The starting design is an antibody Fv set against a largely strand-built surface of a cupin domain-containing protein from Terriglobus.

Target sequence: MKYLFGATFALAVVASPLVAQTAVPPSDMVTAATLRSTGDDLLKQARASKDGIAFKVLLTRPDGAEQLAVRVKSGQGEWHQDFADVLIGLEGEAEVVTGGTVVNAKDTAPGEKRGDSVSGGKRQPFHAGDAIRIEPGTPHQMILKPGSTFRYFVVKVRAK

Starting design: VH: EVQLVQSGAEVKKPGESLKISCKGSGYDITKLLIGWVRQMPGKGLEWMGIIYMVFGNTRYSPSFQGQVTISADKSITTAYLQWSSLKASDTAMYYCARQDYESHDDDYLLWGQGTLVTVSS VL: DIVMTQTPLSSPVTLGQPASISCRSSQSLKDSNGDYLLSWLQQRPGQPPRLLIYEASNRASGVPDRFSGSGAGTDFTLKISRVEAEDVGVYYCMQDVEIPYTFGGGTKVEIK

Predicted structure:
């Protein structure tokens, strides 16, 4: 027993409701096992979602965010003013369309447009292990074959 | 439990500045949009603007552009509505509302309790 | 901006009788997923607004089944099948399909 008595050190440690990191945030690893188990949970959520997607934000910083995403359906046409997306395939297959025009685009949130699809862009196979950087202002869409699933990691990088 | 808690009622004079707050708890801030809504005495609801908490981007209704400032401190999940110089016509109830970015479930549109702002000589 | 027009402005109803509130938008509220992003809000006297219906027809948690929403495109309806004393208040439609988000002018439901 290390304590003598009444070591009631009020560890107000609790206090730091984990006050947001300000100067130098810690370097945090998300292990492959955690990505796998989180991805399995997200797959269940994506299947229950009418949009066929679920994601979890793993980390946020003033300059960006990191997310794990799972899709069971093709996505909308997307357009982001304020950040780039770096997509890294983890499991499954998809196609990615970049450039062109967001069909029936609407301003859905600050700096964000969504639409039915992307027309006129470049369509590329996107496999596990592939990475693509989609620059701010570039329309894009993820496309899945019916019945397929796709897991990917997203790094959102704030535009200068 | 998901909640939005606003700062308390304010009594101010014309020309004074004011910053009121809306603090959220119990949810993932990375999907969060916080909107501000004005309700003048005896009148309907007016959307003032919205902030995307993760990146701080804002959009204002044309009627409120340049009239107020919406900001956030995402480290404490708090959005702000601010006037640099209040007018008597700013007397109203101000609500914040949480909106989920494209996840429509039974709590995607939650309302704060309101902050009454009274501006009089 | 999408204009939301709500009728009637006032709906005095006898307890136990139905009420029907209409909302018309100046353009379709259909989003890219095919859903209509029209919400109905209730504001009881002295209270903040409360979500009743989302995506035109889905009841929010805790909302009694006497409230129902319907509609598509630009025309939407909120119905209260049997008005109760607690249903007194102002009802608003709202769209969040595109910024700026907009409200209807409100319908006051009263017991007569």
């Amino acid at each position: 027993m290390k304590y003598l008595f009444g070591a009631t050190f009020a560890l107000a440690v609790v206090a730091s409701p984990l006050v947001a990191q300000t100067a130098v945030p810690p370097s945090d690893m998300v292990t492959a096992a955690t990505l796998r188990s989180t991805g399995d949970d997200l797959l269940k959520q994506a299947r229950a979602s009418k949009d066929g997607i679920a994601f979890k934000v793993l980390l946020t910083r003033p300059d960006g965010a990191e997310q794990l995403a799972v899709r069971v359906k093709s996505g909308q046409g997307e357009w982001h003013q304020d950040f780039a997306d770096v997509l890294i395939g983890l499991e499954g297959e998809a196609e990615v369309v970049t450039g062109g025009t967001v069909v029936n685009a609407k301003d859905t949130a600050p700096g964000e447009k969504r639409g039915d699809s992307v027309s006129g862009g470049k369509r590329q196979p996107f496999h596990a292990g592939d990475a693509i950087r989609i620059e701010p202002g570039t329309p894009h869409q993820m496309i899945l074959k019916p019945g397929s699933t796709f897991r990917y990691f997203v790094v959102k990088v704030r535009a200068k | 439990e998901v909640q939005l808690v606003q700062s308390g009622a304010e009594v101010k004079k014309p020309g004074e500045s004011l910053k009121i707050s809306c603090k959220g708890s119990g949810y993932d801030i990375t999907k969060l949009l916080i909107g501000w809504v004005r309700q003048m005495p005896g009148k309907g609801l007016e959307w003032m603007g919205i902030i995307y908490m993760v990146f701080g981007n804002t959009r204002y209704s044309p009627s409120f552009q340049g009239q107020v400032t919406i900001s956030a401190d995402k480290s404490i999940t708090t959005a702000y509505l601010q006037w640099s110089s209040l007018k008597a016509s700013d007397t109203a109830m101000y609500y914040c509302a949480r909106q989920d970015y494209e996840s429509h479930d039974d709590d995607y549109l939650l309302w704060g309790q309101g902050t009454l702002v009274t501006v009089s000589s | 901006d999408i204009v939301m027009t709500q009728t009637p402005l006032s709906s005095p109803v006898t307890l136990g009788q139905p009420a029907s509130i209409s909302c018309r938008s100046s353009q379709s509220l259909k989003d890219s997923n095919g859903d209509y992003l029209l919400s109905w809000l209730q504001q009881r006297p002295g209270q903040p607004p409360r979500l009743l219906i989302y995506e035109a027809s889905n009841r929010a948690s805790g909302v009694p089944d006497r409230f129902s929403g319907s509609g598509a495109g630009t025309d939407f309806t909120l119905k209260i099948s049997r008005v109760e004393a607690e249903d007194v208040g102002v009802y608003y439609c709202m769209q969040d399909v595109e910024i700026p988000y907009t409200f209807g002018g409100g319908t006051k439901v009263e017991i007569k």

All structures and binding effects here are computed predictions, not experimental findings. Binder residues carry H: (heavy chain) or L: (light chain) and are numbered sequentially along each chain; target residues have no prefix.

Loops from both chains gather around the target stretch from K106 to P110, where L:I99 pairs backbone to backbone with D107. Elsewhere, H:F55 rests on F83 and R158, CDR-H1 covers F55 and V57, and L:D35 and L:E55 form salt bridges with K50.

## Variant 1: H:L33F

H:L33, in CDR-H1, sits against A109. How would H:L33F change the interaction with the target?

Result: It is predicted to weaken it, so the start remains the working design. No reliable pose emerges to explain why, though a rigid ring may be too bulky here.

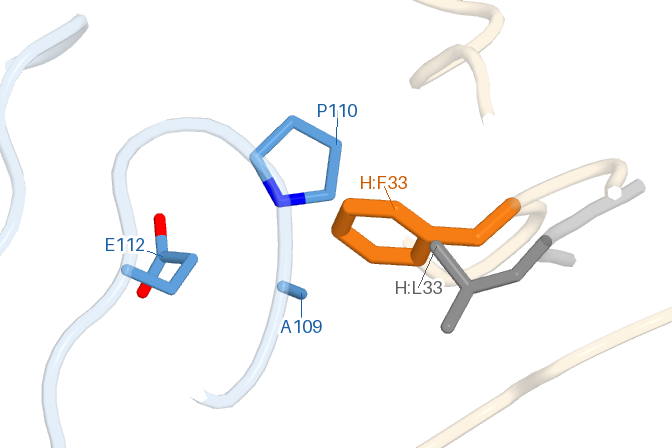
H:L33F near A109, P110 and E112, with the old side chain gray, the new one orange and target residues blue. The close-ups each come from a single predicted structure, whose polar contacts are dashed; the discussion ignores those that don't recur across predictions.

## Variant 2: H:Y52V

H:Y52, in CDR-H2, leans on P110. Does H:Y52V weaken binding?

Result: No, predicted binding strengthens, and this becomes the working design. Valine still meets P110 in a shifted pose, suggesting that this contact does not require an aromatic ring.

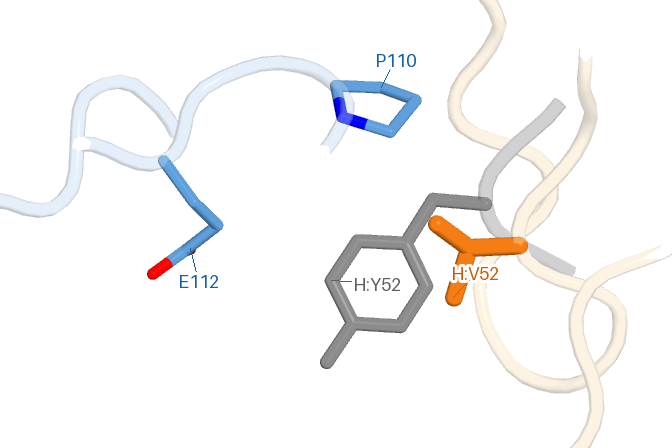
H:Y52V beside target P110 and E112.

## Variant 3: L:Y101N

L:Y101, in CDR-L3, hydrogen-bonds to the backbone of T108. Should L:Y101N be considered a downgrade?

Result: No, it is a large predicted upgrade and is carried forward. Asparagine makes no lasting target contact, so its contacts do not explain the gain. The pose moves, and removing the bulky ring may let the binder settle better.

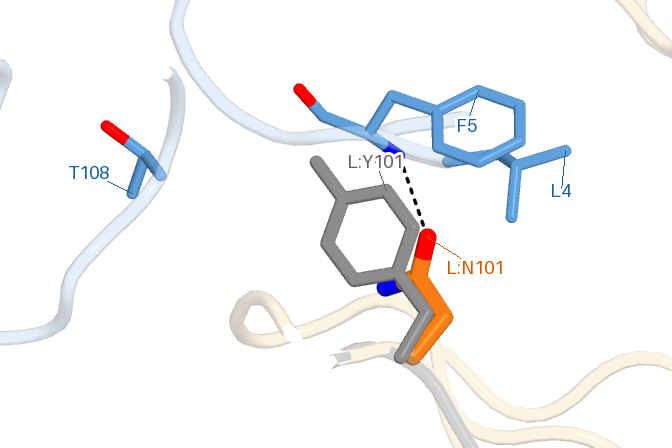
L:Y101N with target L4, F5 and T108.

## Variant 4: H:R59N

H:R59, in CDR-H2, forms a salt bridge with D107 and lies against P110. Is H:R59N a gain, a loss or neutral for binding?

Result: A predicted loss, so arginine stays. The binder shifts, and asparagine keeps the P110 contact without the salt bridge. It may be too small to make up for that through packing.

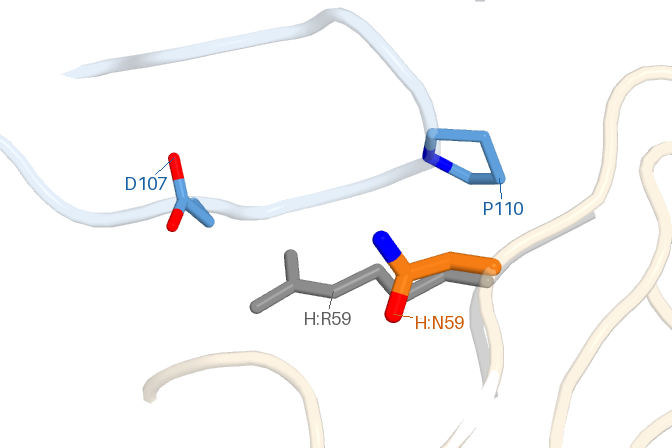
H:R59N beside target D107 and P110.

## Variant 5: Across the heavy loops

H:T30 touches V57, while H:F55 now nestles among L11, A12, A65 and F83. H:R59 meets D107 and P110, and H:E102 in CDR-H3 grazes F55. How would H:T30S + H:F55P + H:R59K + H:E102D change the interaction?

Result: It is predicted to weaken it greatly, and the working design stands. Lysine preserves arginine's contacts, but proline meets only R158. In the altered pose, serine brushes A12 and V13, aspartate brushes Y3, and L:L37 reaches K2. Proline, the least conservative change, is a plausible cause, though nothing here isolates it.

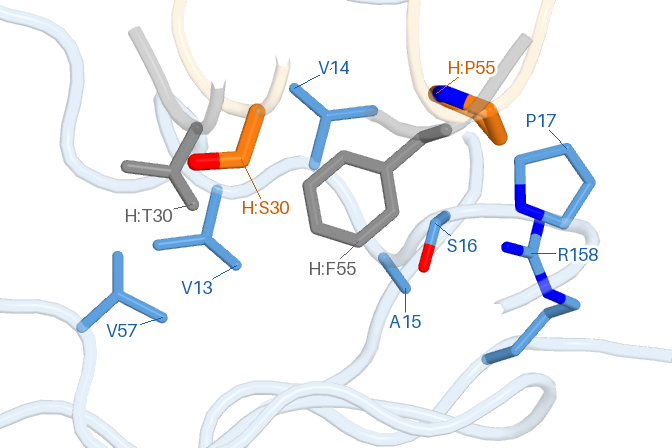
H:F55P + H:T30S with target V13 to P17, V57 and R158.

## Variant 6: H:F55V

H:F55 projects from CDR-H2 toward the nonpolar L11, A12, A65 and F83. Does H:F55V alone weaken binding?

Result: Yes, predicted binding falls sharply, and phenylalanine stays. Valine retains only F83, and L:S32 loses its packing against Q76 as the pose moves. Being hydrophobic seems insufficient without the ring's reach and area.

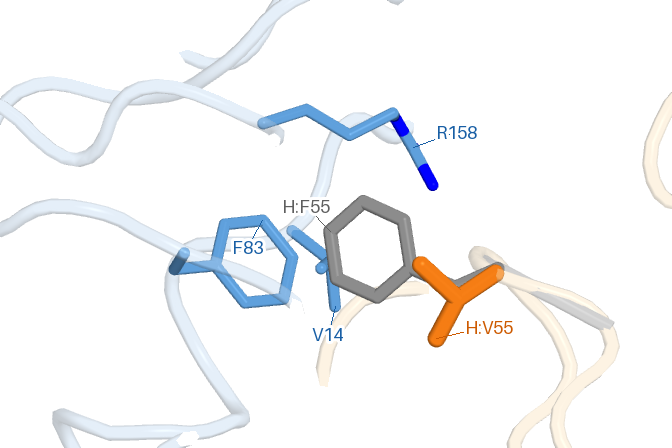
H:F55V near target V14, F83 and R158, with the old binder overlaid on the new pose.

## Variant 7: Heavy loops and CDR-L3

H:T30 touches V57 and H:V52 touches P110. In CDR-L3, L:E98 lies against K106, while L:I99 spans D107 to P110 and bonds to the D107 backbone. Is H:T30D + H:V52Y + L:E98D + L:I99L a downgrade?

Result: No, it is a predicted upgrade, and all four changes enter the working design. H:D30 and L:D98 keep their packing and add hydrogen bonds to the backbones of V57 and D107, respectively, although L:D98 sits near D107's like charge. The restored H:Y52 meets P110, which L:L99 releases while keeping its backbone bond.

In the shifted pose, H:Y101 gains A109 and R114, and L:S32 trades a hydrogen bond to Q76 for one to the D116 backbone. The added backbone bonds may help, but no single change can take the credit.

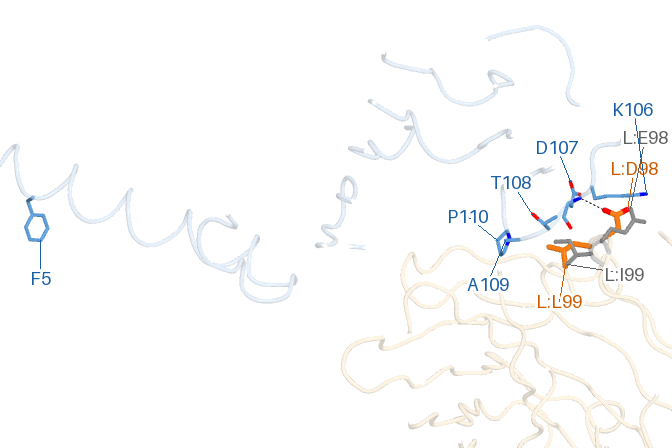
L:I99L + L:E98D along target K106 to P110.

## Variant 8: CDR-H2, H3 and L3

H:I50 rests on P110, which H:T58 only skims. H:Y101 touches F55 and A109 and hydrogen-bonds to R114, and L:D98 engages K106 and D107. Is H:I50M + H:T58G + H:Y101H + L:D98F a gain, a loss or neutral?

Result: A large predicted loss, and none of it is kept. Methionine and glycine meet P110 much as before. Histidine touches T108 and A109 but drops F55 and R114, while phenylalanine keeps only K106. Despite some new CDR-H2 contacts, H:R59 loses its salt bridge, and H:K31 and H:N57 lose hydrogen bonds. The cost may be spread across this polar network.

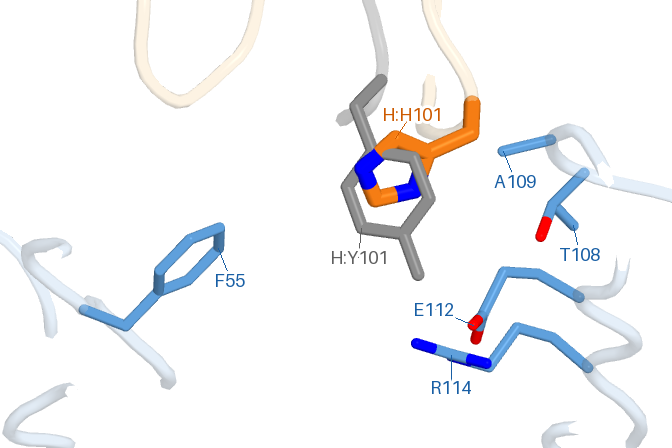
H:Y101H among target F55, T108, A109, E112 and R114.

## Variant 9: H:D30F

H:D30, in CDR-H1, touches V57 and hydrogen-bonds to its backbone. How would H:D30F change the interaction?

Result: It is expected to weaken it severely, so aspartate stays. The ring lands on T60, G64, A65 and K156 instead. The binder moves, losing the bonds from H:K31 to the F55 backbone and from H:N57 to R158. Accommodating the ring probably costs more than its new packing returns.

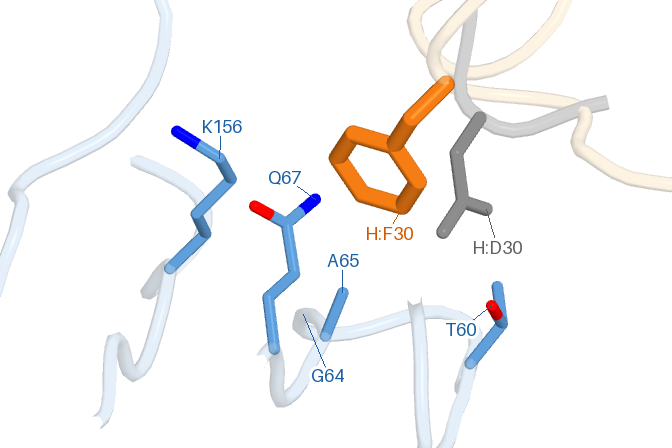
H:D30F near target T60, G64, A65 and K156, with the old binder overlaid on the new pose.

## Variant 10: CDR-H2 and L3

H:Y52 contacts P110, H:T58 grazes it, and H:N57 hydrogen-bonds to D82 and R158. L:L99 runs along D107 to A109. Does H:Y52M + H:N57L + H:T58L + L:L99R weaken binding?

Result: Yes, by a wide predicted margin, and the working design is unchanged. The P110 contacts persist, but H:L57 lies against D82 and F83 without hydrogen bonds. L:R99 keeps the D107 backbone bond yet packs only against T108. L:S32 lets go of D116, while H:E102 gains a salt bridge with R114. Lost hydrogen bonds and thinner CDR-L3 packing could both contribute.

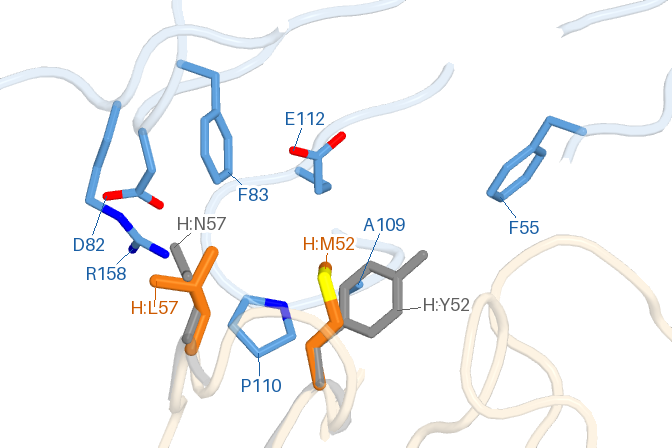
H:N57L + H:Y52M near target D82, F83, P110 and R158.

## Variant 11: H:K31Y

H:K31, in CDR-H1, lies on F55 and hydrogen-bonds to its backbone. Should H:K31Y count as a downgrade?

Result: Yes, a steep predicted downgrade, so lysine stays. Tyrosine turns to F5 and V57 and bonds to Q67. The repositioned binder gains light-chain contacts, but H:D30 loses its V57 bond and H:Y101 loses A109 and R114. Lysine seems to help align the heavy chain with the target strand.

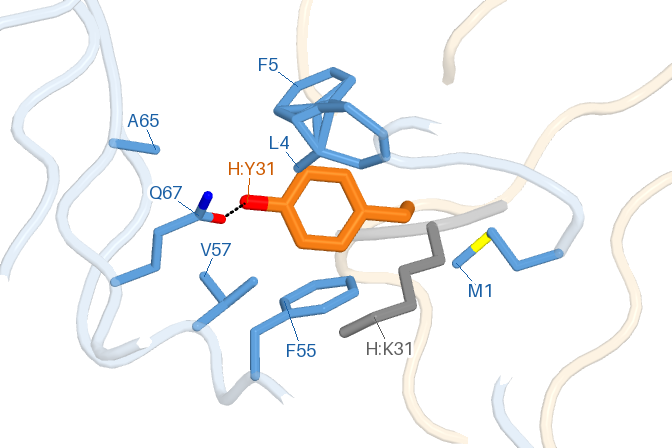
H:K31Y near target F5, F55, V57 and Q67, with the old binder overlaid on the new pose.

## Variant 12: H:F55Q

H:F55 now sits among A65, F83 and K156, with a backbone hydrogen bond to R158. Is H:F55Q a gain, a loss or neutral?

Result: A large predicted loss, and it is set aside. Glutamine retains F83 and the backbone bond but leaves A65 and K156. The pose shifts, and H:K31, H:N57 and H:K74 lose hydrogen bonds. Like valine, glutamine probably cannot replace a broad nonpolar face.

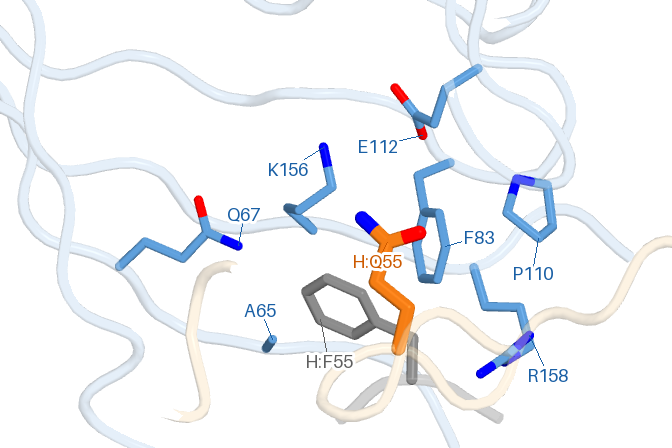
H:F55Q with target A65, F83, K156 and R158.

## Variant 13: CDR-H2, H3 and L1

H:Y52 touches P110, H:V54 touches V57, and L:N33 hydrogen-bonds to D51. H:D105 has no stable target partner. How would H:Y52M + H:V54L + H:D105S + L:N33Y change the interaction?

Result: It is predicted to weaken it, so nothing carries forward. Methionine keeps P110, leucine leaves V57 to skim T60 and Q67, and serine remains unengaged. Tyrosine lies against D51 and Q76, bonding to the latter. The binder shifts and both CDR-H1 bonds to the target backbone disappear, which may outweigh the added packing.

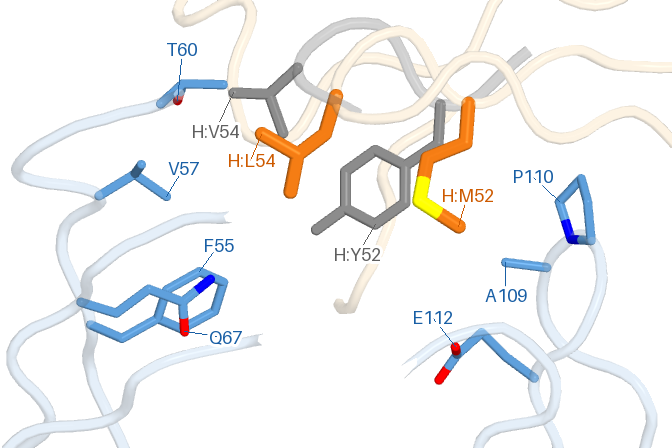
H:Y52M + H:V54L near target V57, T60, Q67 and P110.

## Variant 14: H:R59Y

H:R59 still pairs with D107 and leans on P110. Does H:R59Y weaken binding?

Result: No, predicted binding looks about the same, and the working design keeps arginine. Tyrosine gives up the salt bridge but stays on P110, which L:L99 now reaches too. Its ring may compensate through packing where the small asparagine does not, although the two are tried in different working designs.

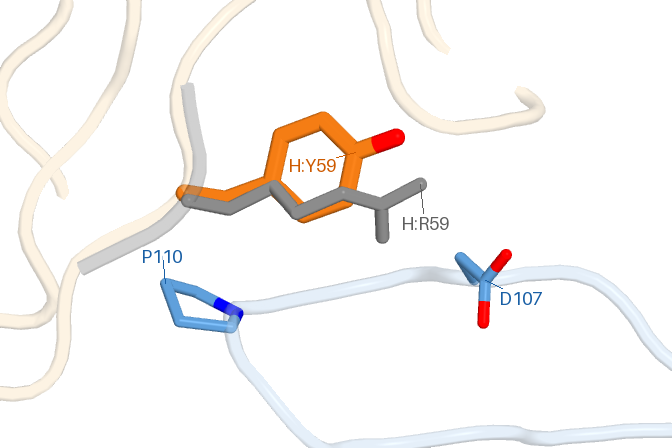
H:R59Y beside target D107 and P110.

## Variant 15: Both CDR3 loops

H:Y101 engages F55, A109 and R114, and H:E102 brushes F55. L:D98 and L:L99 cover K106 to A109, each bonding to the D107 backbone. Is H:Y101P + H:E102F + L:D98E + L:L99I a downgrade?

Result: Yes, a predicted downgrade, and it is not adopted. Proline holds no lasting contact, while phenylalanine settles on F55. Glutamate keeps K106 without the D107 bond, and isoleucine adds P110 as H:Y52 loses it. The missing tyrosine contacts and aspartate bond are plausible causes that cannot be separated here.

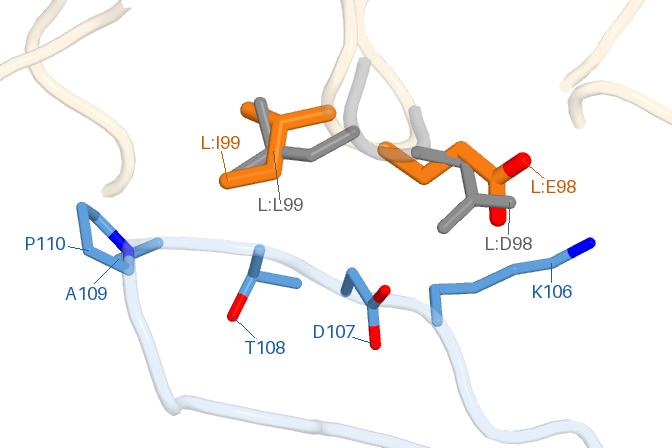
L:L99I + L:D98E along target K106 to P110.

## What this target wants

The best design is variant 7, predicted to bind far better than the start, from which it differs by H:T30D + L:E98D + L:I99L + L:Y101N.

Final design: VH: EVQLVQSGAEVKKPGESLKISCKGSGYDIDKLLIGWVRQMPGKGLEWMGIIYMVFGNTRYSPSFQGQVTISADKSITTAYLQWSSLKASDTAMYYCARQDYESHDDDYLLWGQGTLVTVSS VL: DIVMTQTPLSSPVTLGQPASISCRSSQSLKDSNGDYLLSWLQQRPGQPPRLLIYEASNRASGVPDRFSGSGAGTDFTLKISRVEAEDVGVYYCMQDVDLPNTFGGGTKVEIK

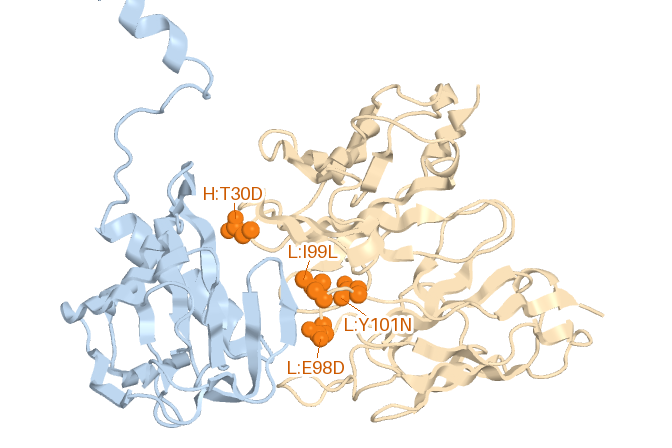
The final complex, with the target pale blue, the binder pale orange and side chains that differ from the start as orange spheres.

Its interface is modelled with confidence. The predictions favor phenylalanine at H:55 against A65, F83 and K156, where valine and glutamine both fare much worse. They also favor H:D30 and H:K31, which hydrogen-bond to the target backbone at V57 and F55. The aromatic replacements tried at those two positions find new contacts but displace the binder, and are best avoided.

Along K106 to P110, the favored arrangement combines aspartate at L:98, a backbone-paired leucine at L:99 and tyrosine at H:101, though evidence for these, and for the polar H:N57, comes only from grouped changes. Beside P110, H:52 accepts valine or tyrosine, while H:59 seems to need a large side chain more than a charge. At L:101, the predictions strongly favor a small asparagine over tyrosine, even at the price of a hydrogen bond.